# Nanobody variants against a Streptomyces DUF1871 family protein

A phenylalanine on one helix of this Streptomyces DUF1871 family protein sat among side chains from all three CDRs of the starting nanobody. The site also included an aspartate-rich loop and a second loop that paired with the backbone of CDR3. Nobody measured binding here: both structures and outcomes were computed.

Target: MTVVPEAYEDGLRRLLNEWDPLDVAEDVQDEYDCMLGHLFLLLRTGADQARIAGYLRDDLTHHFRLDPRFLGTESMAARLRAWWDGAASHHDA

Starting nanobody: EVQLVESGGGLVQPGGSLRLSCAASGFTFSKRIMSWVRQAPGKGLEWVATIDDDSSTIYYVDSVKGRFTISRDNAKKSLYLQMNSLRAEDTAVYYCANTVVLISDSGISFRLNHRGQGTLVTVSS

Numbering runs sequentially along each chain, with no antibody scheme. Every change was made in the binder, and each round was compared with the working design, the best one up to that point.

## Round 1: I33W, R111I, N113R

Binder I33 had rested against target F70, while R111 hydrogen-bonded to the target's L22 backbone and N113 to its D23. With I33W, R111I and N113R, predicted recognition deteriorated sharply. No reliable pose emerged, so crowding at F70 and disrupted bonds to the acidic loop are only possible explanations.

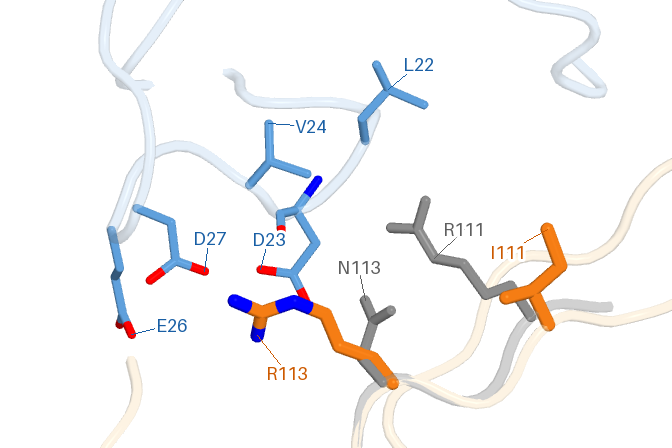
N113R and R111I are laid onto the earlier pose near target L22 and D23, with old side chains gray, new ones orange and target residues blue. Throughout, dashed lines are the polar contacts of just the one model drawn; the description keeps to bonds found in a majority of the models.

## Round 2: I103L, R111S

I103L altered a residue that lay against target T61, L66 and D67 and paired backbones with R65, while R111S replaced the arginine bonded to target L22. The computed effect on binding was strongly negative. The binder could not be placed with confidence, but serine was probably too short to do the arginine's job.

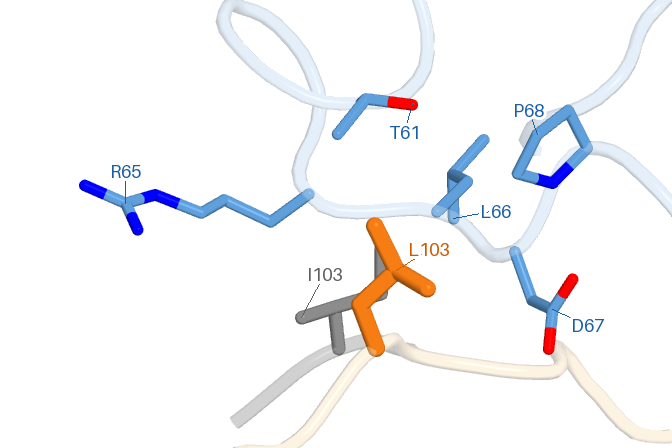
I103L is shown beside target T61 and R65 through P68.

## Round 3: K31N, V100A, I103M

K31N and V100A changed residues that only grazed the target, at E18 and around L22 respectively, and I103M put a flexible side chain beside target L66. The combination was predicted to be highly unfavorable for binding. With no dependable pose, the contacts could not explain why.

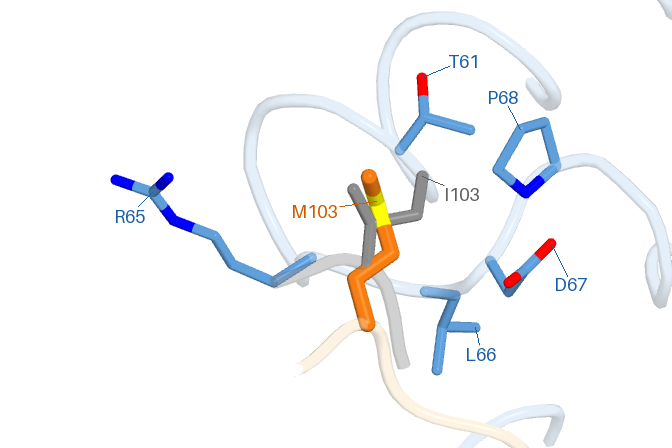
I103M appears with target T61, R65, L66 and D67.

## Round 4: V100I, I108R

Binder V100 had skimmed target P21, L22, D23 and L66, and I108 had skimmed D67 and R69. V100I with I108R made the modelled binding far worse and left the pose uncertain. Position 100 may have had little spare room, or the new arginine may have repelled target R69.

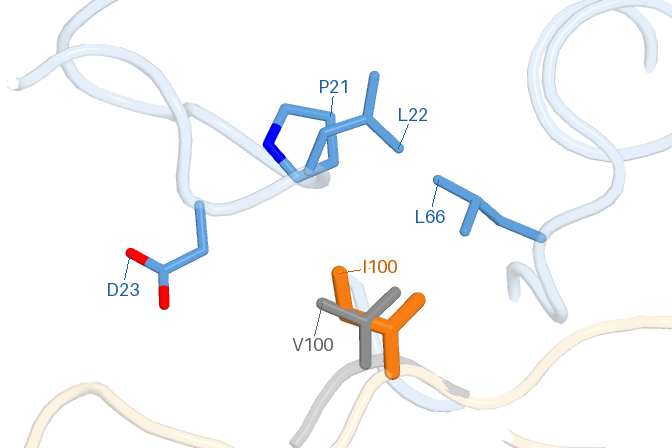
V100I is drawn among target P21, L22, D23 and L66.

## Round 5: L102Q, I103T, I108W

L102Q, I103T and I108W all faced the target's R65 to R69 stretch, where only I103 had made close contact. Predicted affinity went down steeply. No trustworthy complex resulted, though two more polar side chains would plausibly cover target L66 poorly.

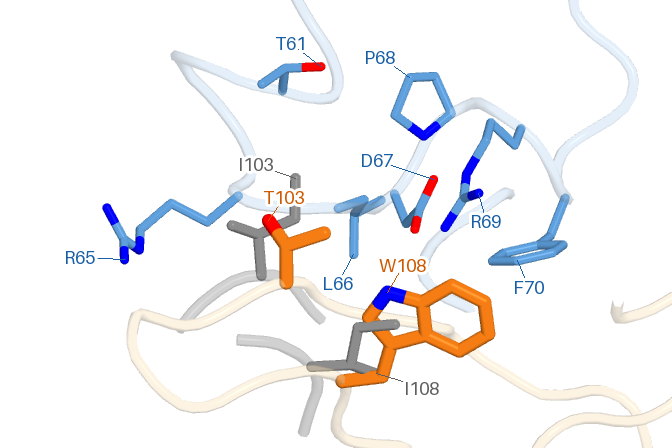
I103T and I108W are shown with target T61 and R65 through F70.

## Round 6: T57S, L102Y, I103L

Binder T57 had hydrogen-bonded to the target's R69 backbone and leaned on R69 and F70. L102 had only brushed the target loop that I103 held. T57S, L102Y and I103L together were predicted to be beneficial, and became the working design.

Y102 now packed against target L66, L103 kept the backbone pairing, and S57 made no lasting contact. Binder K31 also gained a salt bridge to target E18. The tyrosine's broader surface may have helped, but it was not tested alone.

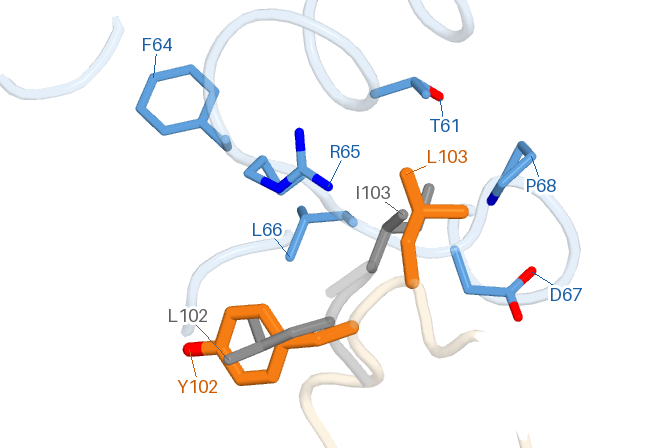
I103L and L102Y appear beside target T61 and F64 through P68.

## Round 7: D52N, S57T, L103I

D52N neutralized a residue that by now only grazed target G72. S57T restored threonine at an idle position, and L103I restored isoleucine against the target's R65 loop. Predicted recognition improved, and all three were carried forward.

N52 settled against target F70, and T57 recovered its contacts with R69 and F70, although the salt bridge to E18 disappeared. A neutral amide and a threonine methyl group probably made better neighbors for the aromatic ring.

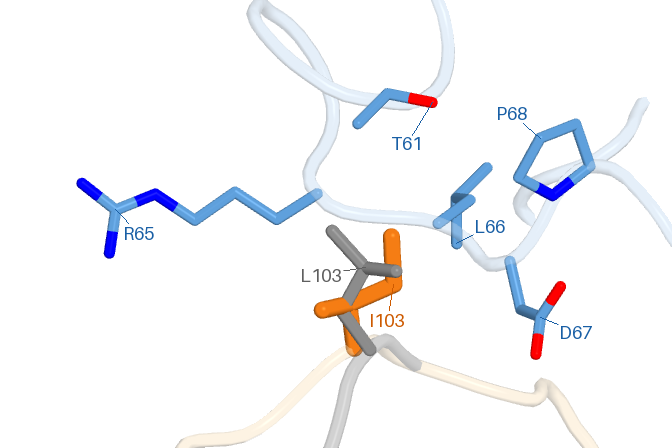
L103I is drawn with target T61 and R65 through P68.

## Round 8: T50W, V101W, I108Q

Binder T50 and V101 had both touched target F70, V101 had also paired backbones with D67, and I108 lay at the fringe. The expected effect of T50W, V101W and I108Q was severely negative. The pose was unresolved, perhaps because two tryptophans filled the space F70 needed.

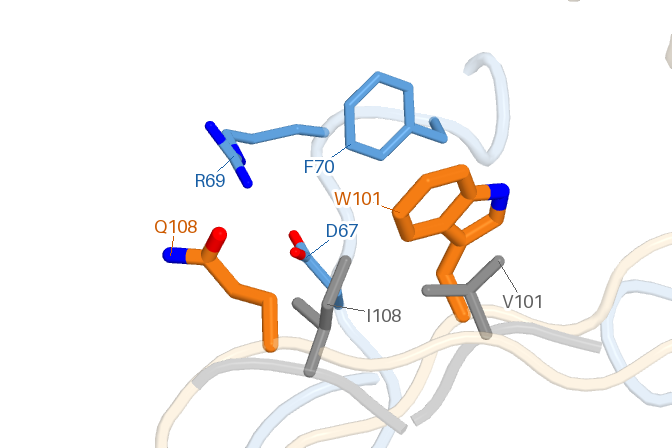
V101W and I108Q are shown near target D67, R69 and F70.

## Round 9: Y102L, R111I

Y102L removed the ring lying on target L66, and R111I removed the hydrogen-bond donor to the target's L22 backbone. The pair was computed to be unfavorable for binding. L102 made only glancing contact and I111 made none consistently, so either loss could have been responsible.

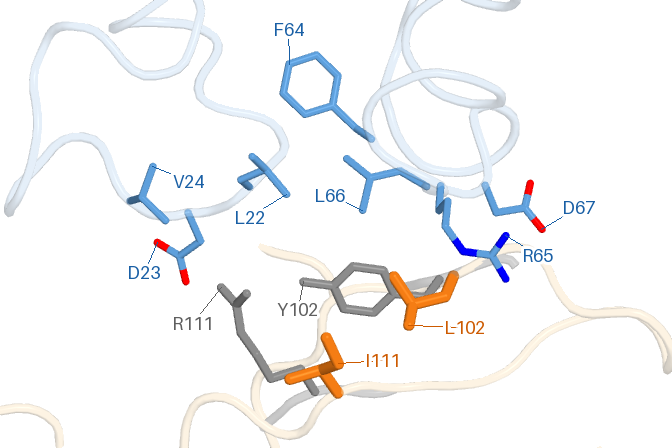
Y102L and R111I appear with target L22, D23, R65 and L66.

## Round 10: K31N, N98R

Binder K31 had sat near the like-charged target R79, and N98 had hydrogen-bonded to target D23. K31N and N98R made the nanobody a better predicted binder, and both joined the working design.

R98 formed salt bridges with target D23 and E26, while N31 bonded to the E18 backbone. Both changes plausibly improved the charge match, removing a positive charge near a base and adding one among acids.

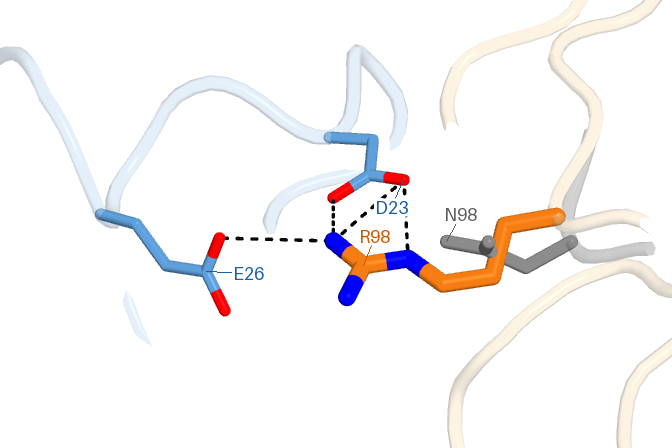
N98R is drawn beside target D23 and E26.

## Round 11: D53G, N113T

Binder D53 had no stable target contact, whereas N113 touched and hydrogen-bonded to target D23. Predicted affinity for the D53G, N113T variant went up, and it became the working design. T113 kept the same interactions and G53 added none, so the contacts did not explain the gain.

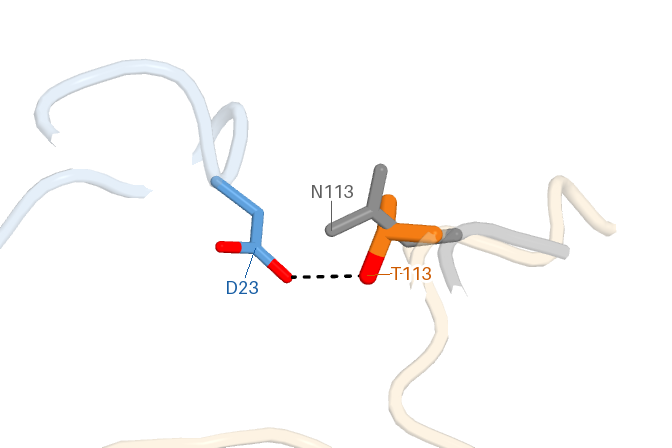
N113T is shown next to target D23.

## Round 12: R32T, T57I, I103E

Binder R32 had salt-bridged target D20 and D23 and bonded to the W19 and D20 backbone, while T57 and I103 held the target backbone at R69 and R65. R32T, T57I and I103E were predicted to be very detrimental. There was no credible pose, but losing an arginine and adding a glutamate near target D67 probably suited this acidic site badly.

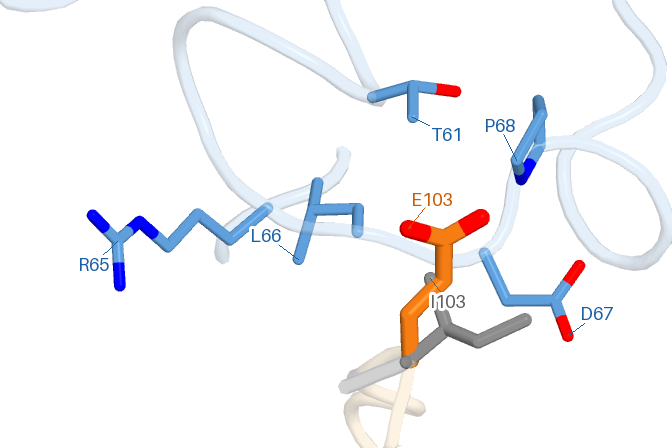
I103E appears with target T61 and R65 through P68.

## Round 13: I33P, T57V, T113V

I33P changed a neighbor of target F70, while T57V and T113V replaced threonines hydrogen-bonded to target R69 and D23. Modelled recognition deteriorated. P33 and V57 scarcely reached F70, and V113 touched D23 without bonding. Valine resembles threonine in shape, so the missing hydroxyls were likely contributors, though proline may have shared the blame.

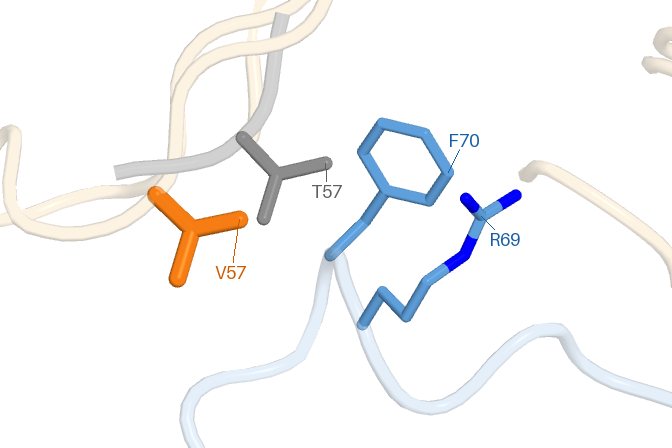
T57V is drawn beside target R69 and F70.

## Round 14: T57E, R111Y

T57E and R111Y replaced the side chains bonded to the target backbone at R69 and L22. The predicted effect on binding was strongly negative. E57 only brushed R69, forming no salt bridge, and Y111 found no steady partner. Neither charge nor bulk seemed to substitute for a well-placed hydrogen bond.

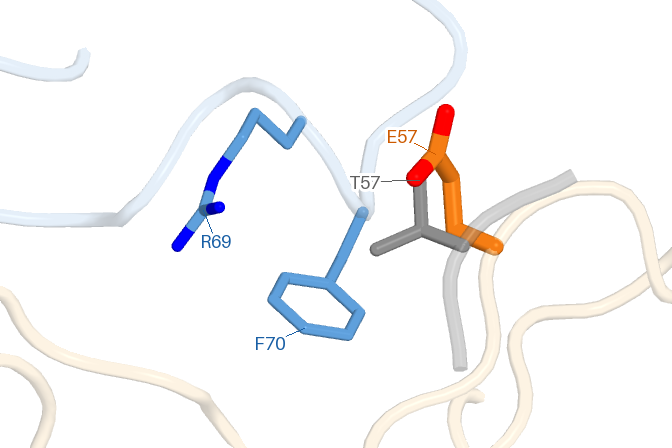
T57E is shown with target R69 and F70.

## Round 15: R98K, V101I

Binder R98 had bridged target D23 and E26, and V101 had lain against D67 and F70. R98K with V101I was predicted to be unfavorable. I101 retained valine's contacts, but K98 reached only D23, suggesting that arginine's broader charged group spanned the two acids better.

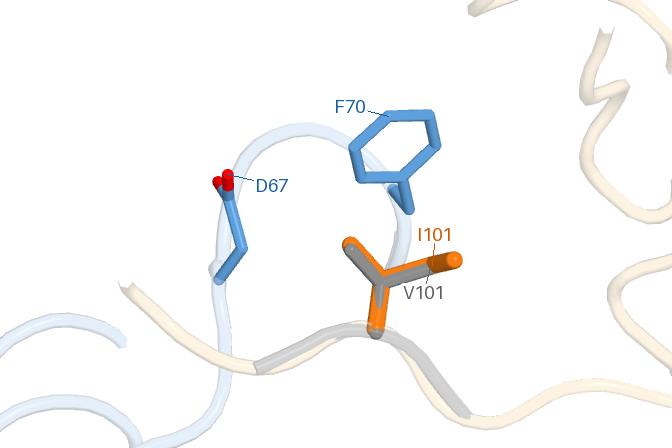
V101I appears beside target D67 and F70.

## Round 16: R98K, V100Y, T113H

R98K, V100Y and T113H changed residues touching the target's acidic loop at L22, D23 and E26. They made the modelled binding far worse. K98 again missed E26, and H113 kept its bond to D23. Y100 bonded to the L22 backbone while binder R111 lost its own bond there, so the larger side chains may have displaced that arginine.

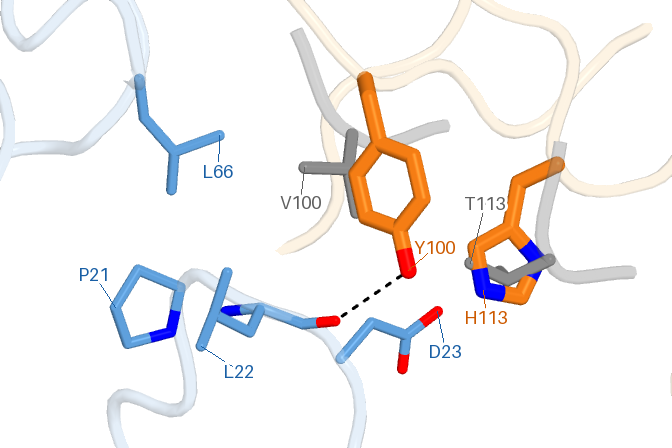
V100Y and T113H are drawn with target P21, L22, D23 and L66.

## The design with K31N, D52N, D53G, N98R, L102Y and N113T

The round 11 design was the best overall, with a confidently modelled interface and far better predicted binding than the start.

Final nanobody: EVQLVESGGGLVQPGGSLRLSCAASGFTFSNRIMSWVRQAPGKGLEWVATINGDSSTIYYVDSVKGRFTISRDNAKKSLYLQMNSLRAEDTAVYYCARTVVYISDSGISFRLTHRGQGTLVTVSS

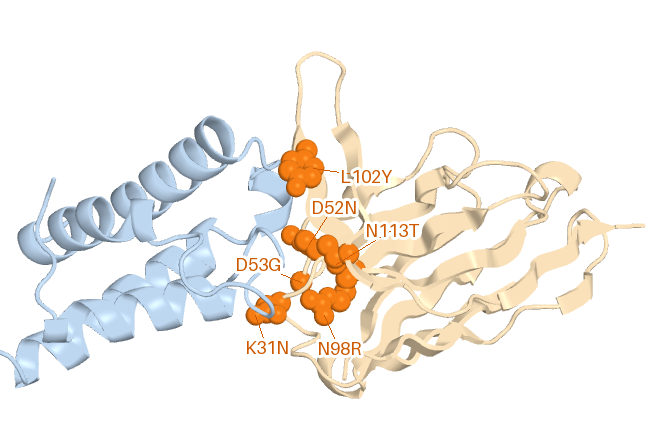
The whole final complex shows the target in pale blue and the binder in pale orange, with side chains that differ from the start as orange spheres.

## What this target wants

Changes always came in groups, so single-position preferences are inferences. At the target's acidic loop, the predictions favored binder arginines at 32 and 98 for salt bridges, R111 for the L22 backbone, and small neutral hydrogen-bonding residues at 31 and 113.

Around target F70, they favored compact, uncharged binder side chains: I33, T50, N52, V101, I108 and T57, whose hydroxyl could also reach the target backbone. Along target R65 to D67, they favored backbone pairing through binder V101 and I103, with an aromatic Y102 between them.

Variants fared worse in the predictions when they put tryptophan beside F70, replaced binder V100 or R111, swapped R98 for lysine, or made position 103 polar.